Antibody Fv variants against a NifU N-terminal domain protein

The target was the NIF system FeS cluster assembly NifU N-terminal domain-containing protein from Bacteria candidate phyla.

Target sequence: MVYSTVIRDRFRHPRFRGRIPEPQAAFEDVNPLCGDRIRIECRIVNGTLSDARHHGDSCAICAASADMLLEMVVGRATDEAAAVPAAAVIERLEAEIRPTRMRCVTLPISVLHSALSAVKAPPR

Starting Fv: VH: QVQLQQWGAGLLKPSETLSLTCAVYGGSFSGYFWSWIRQPPGKGLEWIGEIKHSGRTKYNPSLKSRVTMSVDTSKNQFSLKVSSVTAADTAVYFCARIDDVSRAMDVWGKGTTVTVSS VL: QSVLTQPPSASGTPGQRVSISCSGSSSIFGYDNVWWYQQLPGTAPKLLIFGNNQRPSGVPDRFSGSKSGTSASLAISGLRSEDEADYYCAAEGLFTAHIVFGTGTKVTVL

Structure prediction before any mutation:
Amino acid sequence: MVYSTVIRDRFRHPRFRGRIPEPQAAFEDVNPLCGDRIRIECRIVNGTLSDARHHGDSCAICAASADMLLEMVVGRATDEAAAVPAAAVIERLEAEIRPTRMRCVTLPISVLHSALSAVKAPPR
Amino acid sequence: QVQLQQWGAGLLKPSETLSLTCAVYGGSFSGYFWSWIRQPPGKGLEWIGEIKHSGRTKYNPSLKSRVTMSVDTSKNQFSLKVSSVTAADTAVYFCARIDDVSRAMDVWGKGTTVTVSS
Amino acid sequence: QSVLTQPPSASGTPGQRVSISCSGSSSIFGYDNVWWYQQLPGTAPKLLIFGNNQRPSGVPDRFSGSKSGTSASLAISGLRSEDEADYYCAAEGLFTAHIVFGTGTKVTVL
């Protein structure tokens, strides 16, 4: 499978990889079928996701999906960040994702959802 | 305060081409998807398609052979053409903005009534 | 292709709770996102719910959404006469991003 230019760039040169000291929200999960592991850590200010970082050990699709997801949602309200559809991330990756690799895209989405679900969002 | 203003011919004969335009005011044109939705009298909503500022499109498969959407980025406008119309194309046509994160249609035009006579 | 099925109508008296179901195939609802739109008579639709259960700014908290399996639900608590409208669910194909609207539900306030 040939990765798109976007996937390769984000895998090799991630913009949101790292850690958040004392994060207000965090979650880590593993895709048991392939062993991809992603942790997302969040800083939240007044119901806005002011910063977020990812780290883990994962394939290029999963790592690029996590990085793109965080670029899309940093600066947004936490309720928007927790509800990103997979189609929005796939569009940004500029690649056809086979159904068997769909969990590479959805794992970071579910991790972010889980991290933010423990935090009460303010009214919009 | 993004607003969508739409216009186009309201009365057509069978076989003519429907042509509608939607202008975007008070906000960015890039960073969103722009969509057309129609509603036949007394019926539900039907998504027609969407377009990005780059010109990339996605269309409802049931309409794809007759539909063309386009953008004019210098005017912050996007347009719909439906060829070979019949009475089944009689509907109110709405333009809408799709947010690229939530994928919600969060801003709508007021609608344009299009009638195809027999 | 895919159809999101809603009851054609629902009704209640002021102050009651009304629920509207939205059912689809697992190929549509295997992904966790449903949207809801409200259409007042003679007007354009308005976004009511995104992300299954999230309210945009300005939508009262008496509107709530949920999703479980192949079914989603919109609930209106404390029903008011201004809630008399048509309500549409919507979903999106995972790869195609094709949007599908539900069949619509007319809510009548008795």

Nothing here rests on a binding measurement, and every structure and outcome is a computed prediction.

Variant 1. H:Phe33Ile, in CDR-H1, gave a far poorer predicted binder than the starting design. (H: and L: mark the antibody's heavy and light chains, target residues have no prefix, and numbering is sequential along each chain.) The phenylalanine had rested against Glu91, and with isoleucine the antibody could not be placed reliably on the target. A flat ring probably covered the glutamate's carbon stem in a way that a shorter, branched side chain could not.

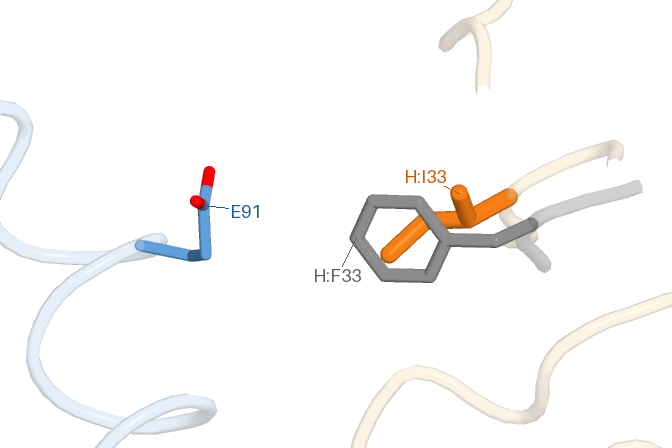
H:Phe33Ile beside Glu91, with the old side chain in gray, the new one in orange and the target in blue. Dashes in these pictures mark polar contacts in a single prediction; only those that persist from model to model count as bonds in the text.

Variant 2. L:Phe95Leu, in CDR-L3, underperformed the starting design in silico. The ring had lain on a hydrophobic patch formed by Ile97, Pro99 and Met102, and the leucine complex was too uncertain to show what replaced those contacts. Since leucine is also nonpolar, the result suggested that size or aromatic shape mattered here as well.

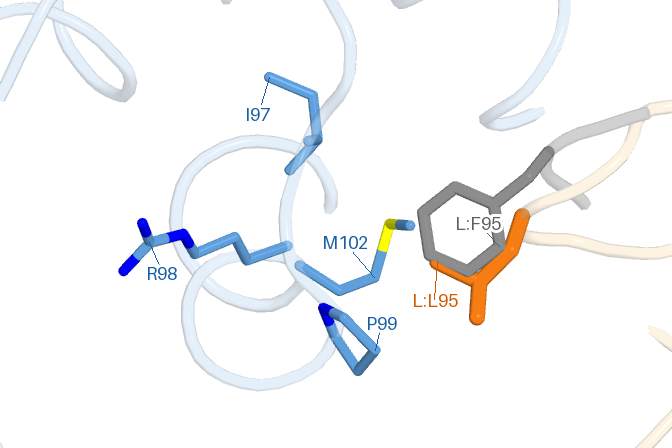
L:Phe95Leu with target residues Ile97, Arg98, Pro99 and Met102.

Variant 3. With L:Gln54His, in CDR-L2, predicted affinity was higher, and this became the best design so far. Histidine sat against Asp79, as glutamine had. Elsewhere, L:Tyr31 came into contact with Thr106, while L:Phe95 lost touch with Ile97. A rigid ring may have offered Asp79 a better surface than a flexible amide, but the contacts did not single out a cause.

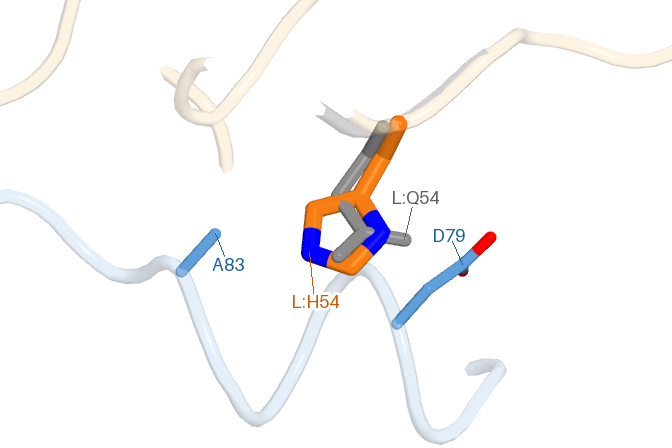
L:Gln54His near Asp79 and Ala83 of the target.

Variant 4. H:Arg103Trp, in CDR-H3, was far less likely to bind, by the model, than variant 3. The arginine had lain along Pro85 and Ala88, serving as a packing residue without a salt bridge. Tryptophan left no dependable binding arrangement, perhaps because its broad, rigid indole could not fit where a slender chain had.

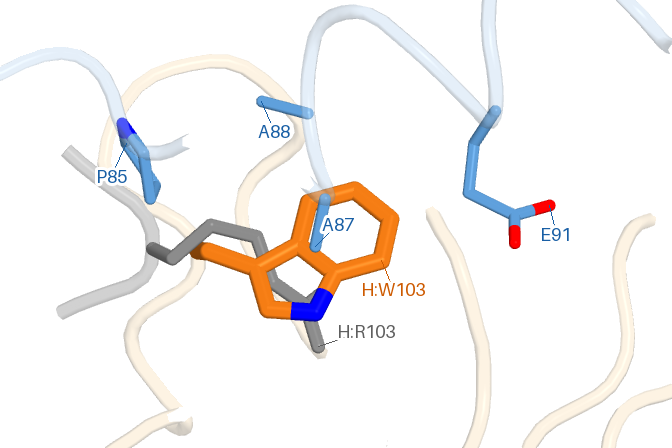
H:Arg103Trp with target residues Pro85, Ala87, Ala88 and Glu91.

Variant 5. L:Gly51Pro, in CDR-L2, lowered predicted affinity sharply. The glycine had only grazed Ala83, so lost contact hardly explained why the proline complex could not be modelled with confidence. Proline restricts the backbone and adds bulk, and it may have distorted the loop or crowded the target.

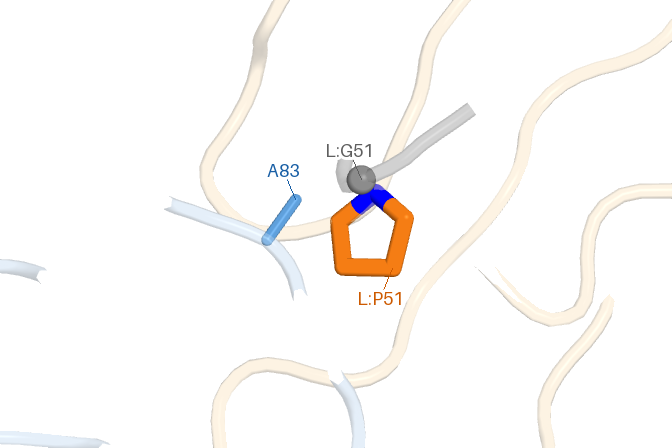
L:Gly51Pro next to the target's Ala83.

Variant 6. H:Val101Asp, in CDR-H3, made a much poorer predicted binder. Valine had nestled against Met72 and Arg76, whereas aspartate yielded no trustworthy complex. Although an acid could in principle pair with Arg76, the cost of burying a charge beside methionine, with Glu80 nearby, probably outweighed any such benefit.

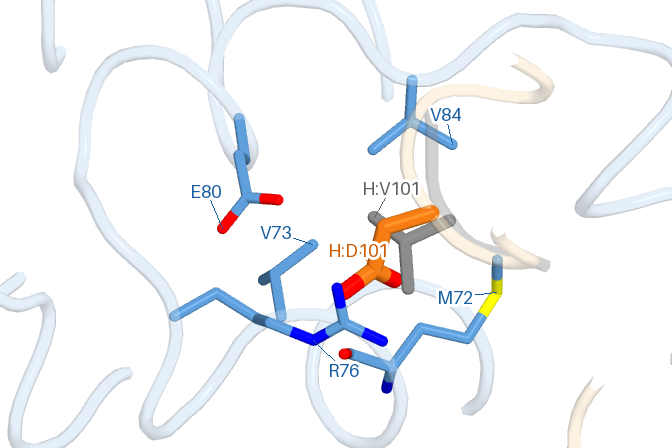
H:Val101Asp, overlaid on the earlier design's pose, with Met72, Val73, Arg76, Glu80 and Val84.

Variant 7. H:Arg103Glu underperformed variant 3 by a wide margin in silico. Where arginine had covered Pro85 and Ala88, the model could not settle on a placement for glutamate. Together with the tryptophan result, this suggested that the site suited a long, flexible side chain, possibly helped by positive charge near the acidic residues of both partners.

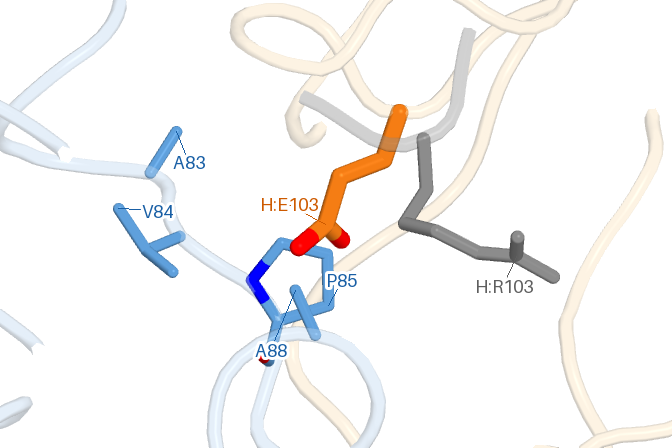
H:Arg103Glu, superimposed on the earlier design's pose, with Ala83, Val84, Pro85 and Ala88.

Variant 8. L:His54Tyr outperformed variant 3 in silico and replaced it as the best design so far. Tyrosine kept the contact with Asp79 and reached on to Ala82 and Ala83, while L:Phe50 also gained contact with Ala83. Alanines leave a shallow, nonpolar surface that a larger ring can cover, which plausibly accounted for the gain.

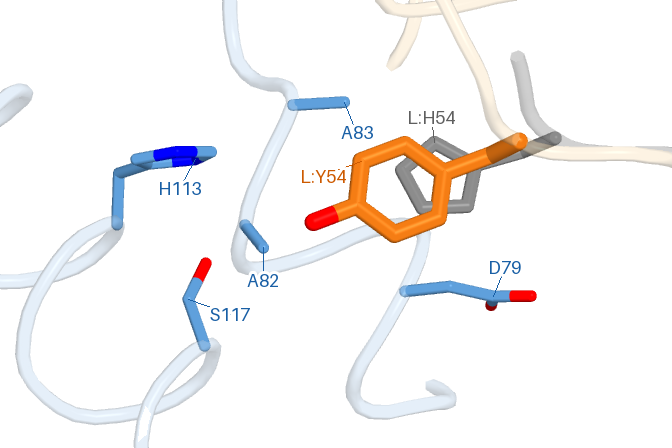
L:His54Tyr with target residues Asp79, Ala82, Ala83, His113 and Ser117.

Variant 9. L:Phe95Tyr left predicted affinity about level with variant 8 and was not kept. Either ring lay on Pro99 and Met102, although H:Val101 lost its contact with Met72 in this variant. Set beside the leucine result, this pointed to the aromatic ring as the useful feature, with no net benefit from the hydroxyl.

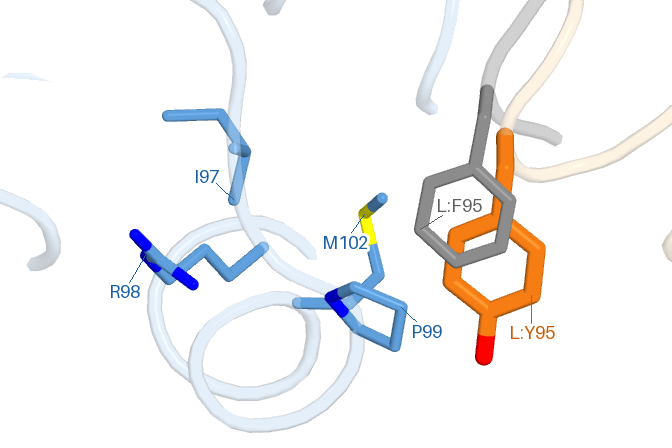
L:Phe95Tyr beside Ile97, Arg98, Pro99 and Met102 of the target.

Variant 10. The framework mutation L:Phe50Lys made the antibody less likely to bind, by the model. Phenylalanine had spanned Asp79, Glu80 and Ala83, and lysine traded that packing for a salt bridge to Glu80. L:Tyr54 also lost Ala82, while H:Asp99 was no longer close to the like-charged Glu80. The more favorable charge arrangement apparently did not repay the lost packing.

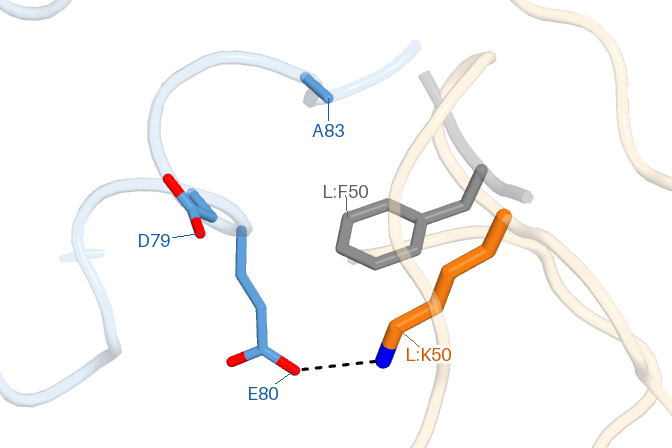
L:Phe50Lys with target residues Asp79, Glu80 and Ala83.

Variant 11. H:Arg56Lys, in CDR-H2, performed about as well as variant 8 in silico, so the arginine stayed. Both residues formed a salt bridge with Glu91. This suggested that a positive charge within reach of the glutamate was enough, whichever group carried it.

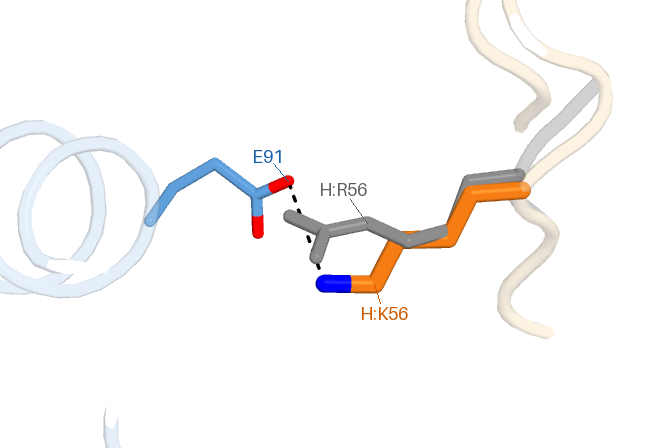
H:Arg56Lys next to the target's Glu91.

Variant 12. With H:Val101Trp, predicted affinity was far lower. Valine's fit against Met72 and Arg76 gave way to a complex too uncertain to interpret, probably because the indole was too large. Taken with the aspartate result, this implied a site suited to a side chain that is both compact and nonpolar.

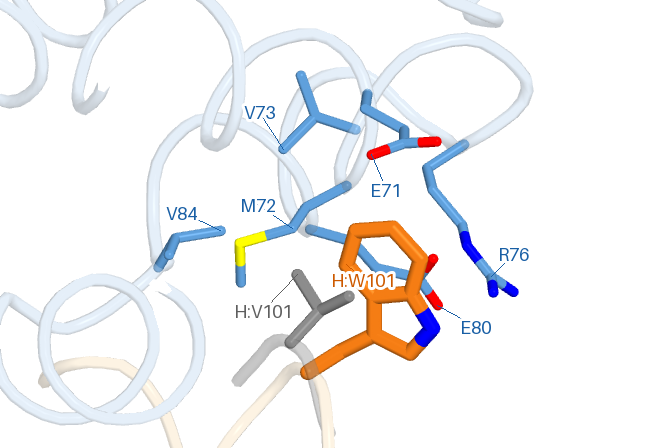
H:Val101Trp among target residues Glu71, Met72, Val73, Arg76, Glu80 and Val84.

Variant 13. H:Ser102Thr, in CDR-H3, was a better predicted binder than variant 8 and was carried forward as the best design so far. Serine had only brushed Pro85, whereas threonine pressed against Glu80. The close approach between H:Asp99 and Glu80 also disappeared. The added methyl group may have filled a small gap and shifted the loop enough to ease repulsion between the two acids.

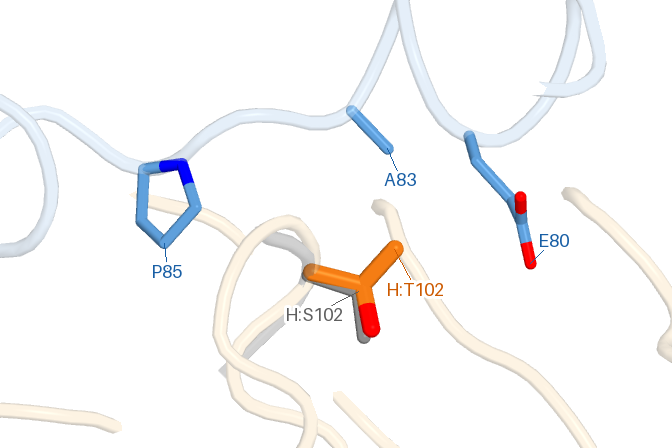
H:Ser102Thr with target residues Glu80, Ala83 and Pro85.

Variant 14. L:Phe50Asp was much less likely to bind, by the model, than variant 13. It removed the ring that had covered Asp79, Glu80 and Ala83, and no reliable complex emerged. Lysine had also given up that ring, but aspartate additionally brought negative charge toward two target acids, which may explain its heavier penalty.

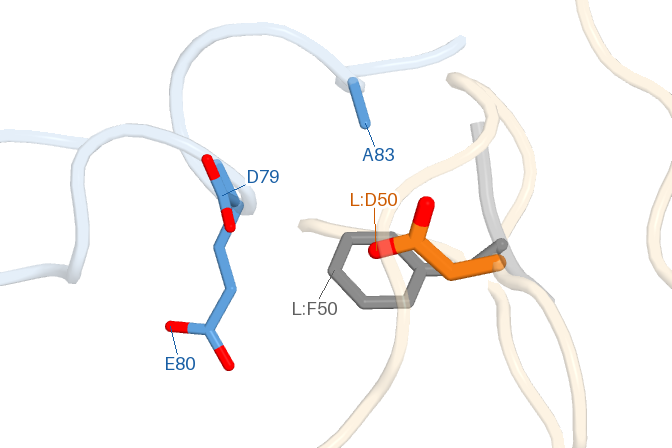
L:Phe50Asp, overlaid on the earlier design's pose, with Asp79, Glu80 and Ala83.

Variant 15. L:Asn33Gln, in CDR-L1, made little difference to predicted affinity and was not adopted. Asparagine had formed a hydrogen bond to the backbone of Ala83. Glutamine kept it, bonded to the backbone of Val84 as well, and lay against Ala83 and Pro85. The added contacts did not explain the level result, though ordering a longer side chain may have offset them.

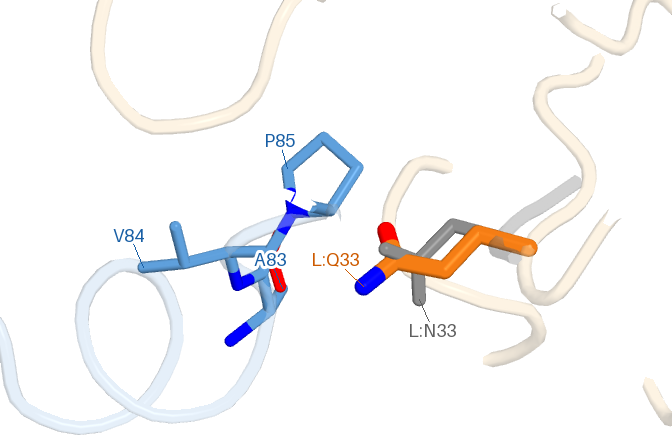
L:Asn33Gln beside Ala83, Val84 and Pro85 of the target.

Variant 16. L:Glu92Ile, in CDR-L3, roughly matched variant 13 in silico, and the glutamate was retained. Both side chains touched Ala87, and with isoleucine the nearby L:Leu94 gained contacts with Ala86 and Ile90. The charge therefore seemed dispensable here, and the extra packing brought no evident advantage.

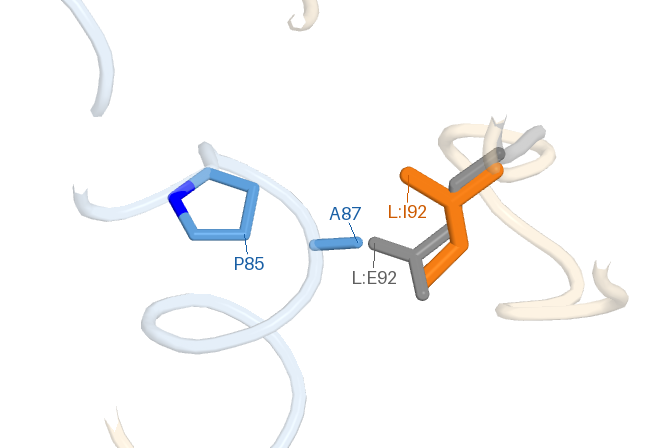
L:Glu92Ile with target residues Pro85 and Ala87.

The best design overall was variant 13, which carried L:Gln54Tyr, reached by way of histidine, and H:Ser102Thr. It was a far better predicted binder than the starting design, and its interface was modelled with confidence.

Final Fv: VH: QVQLQQWGAGLLKPSETLSLTCAVYGGSFSGYFWSWIRQPPGKGLEWIGEIKHSGRTKYNPSLKSRVTMSVDTSKNQFSLKVSSVTAADTAVYFCARIDDVTRAMDVWGKGTTVTVSS VL: QSVLTQPPSASGTPGQRVSISCSGSSSIFGYDNVWWYQQLPGTAPKLLIFGNNYRPSGVPDRFSGSKSGTSASLAISGLRSEDEADYYCAAEGLFTAHIVFGTGTKVTVL

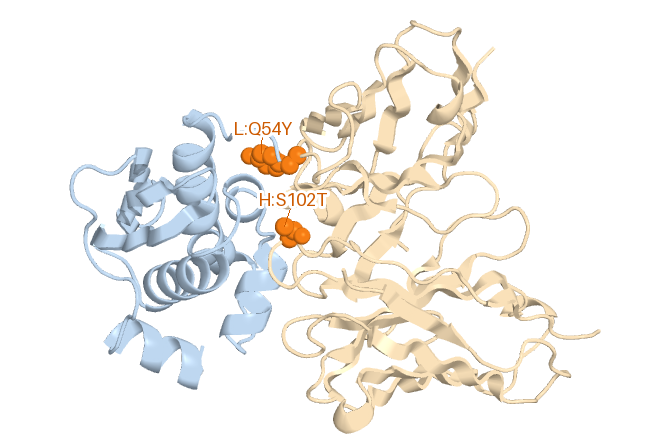
The whole final complex, with the target in pale blue, the antibody in pale orange and the side chains that differ from the start as orange spheres.

Against this target, the predictions favored aromatic cover of the surface from Asp79 to Ala83, supplied by L:Phe50 and L:Tyr54, with H:Thr102 against Glu80. They also favored rings at H:Phe33, against Glu91, and at L:Phe95, where tyrosine served about equally on Pro99 and Met102. In CDR-H3, they preferred the compact, nonpolar H:Val101 against Met72 and Arg76, and the long, flexible H:Arg103 along Pro85 and Ala88.

Charge pairs accompanied this packing in the modelled interface. Glu91 was met by H:Lys58 and H:Arg56, for which lysine could stand in, while Arg76 paired with H:Asp99 and Arg92 with H:Asp100. None of these antibody charges was removed, so their individual worth remained untested. L:Asn33 and L:Glu92 each tolerated the one alternative tried.

The predictions argued against replacing the interface rings with aliphatic or charged residues, even to gain a salt bridge, and particularly against facing Asp79 and Glu80 with an acid. They likewise disfavored tryptophan or an acid in place of H:Val101 or H:Arg103, and proline in place of L:Gly51.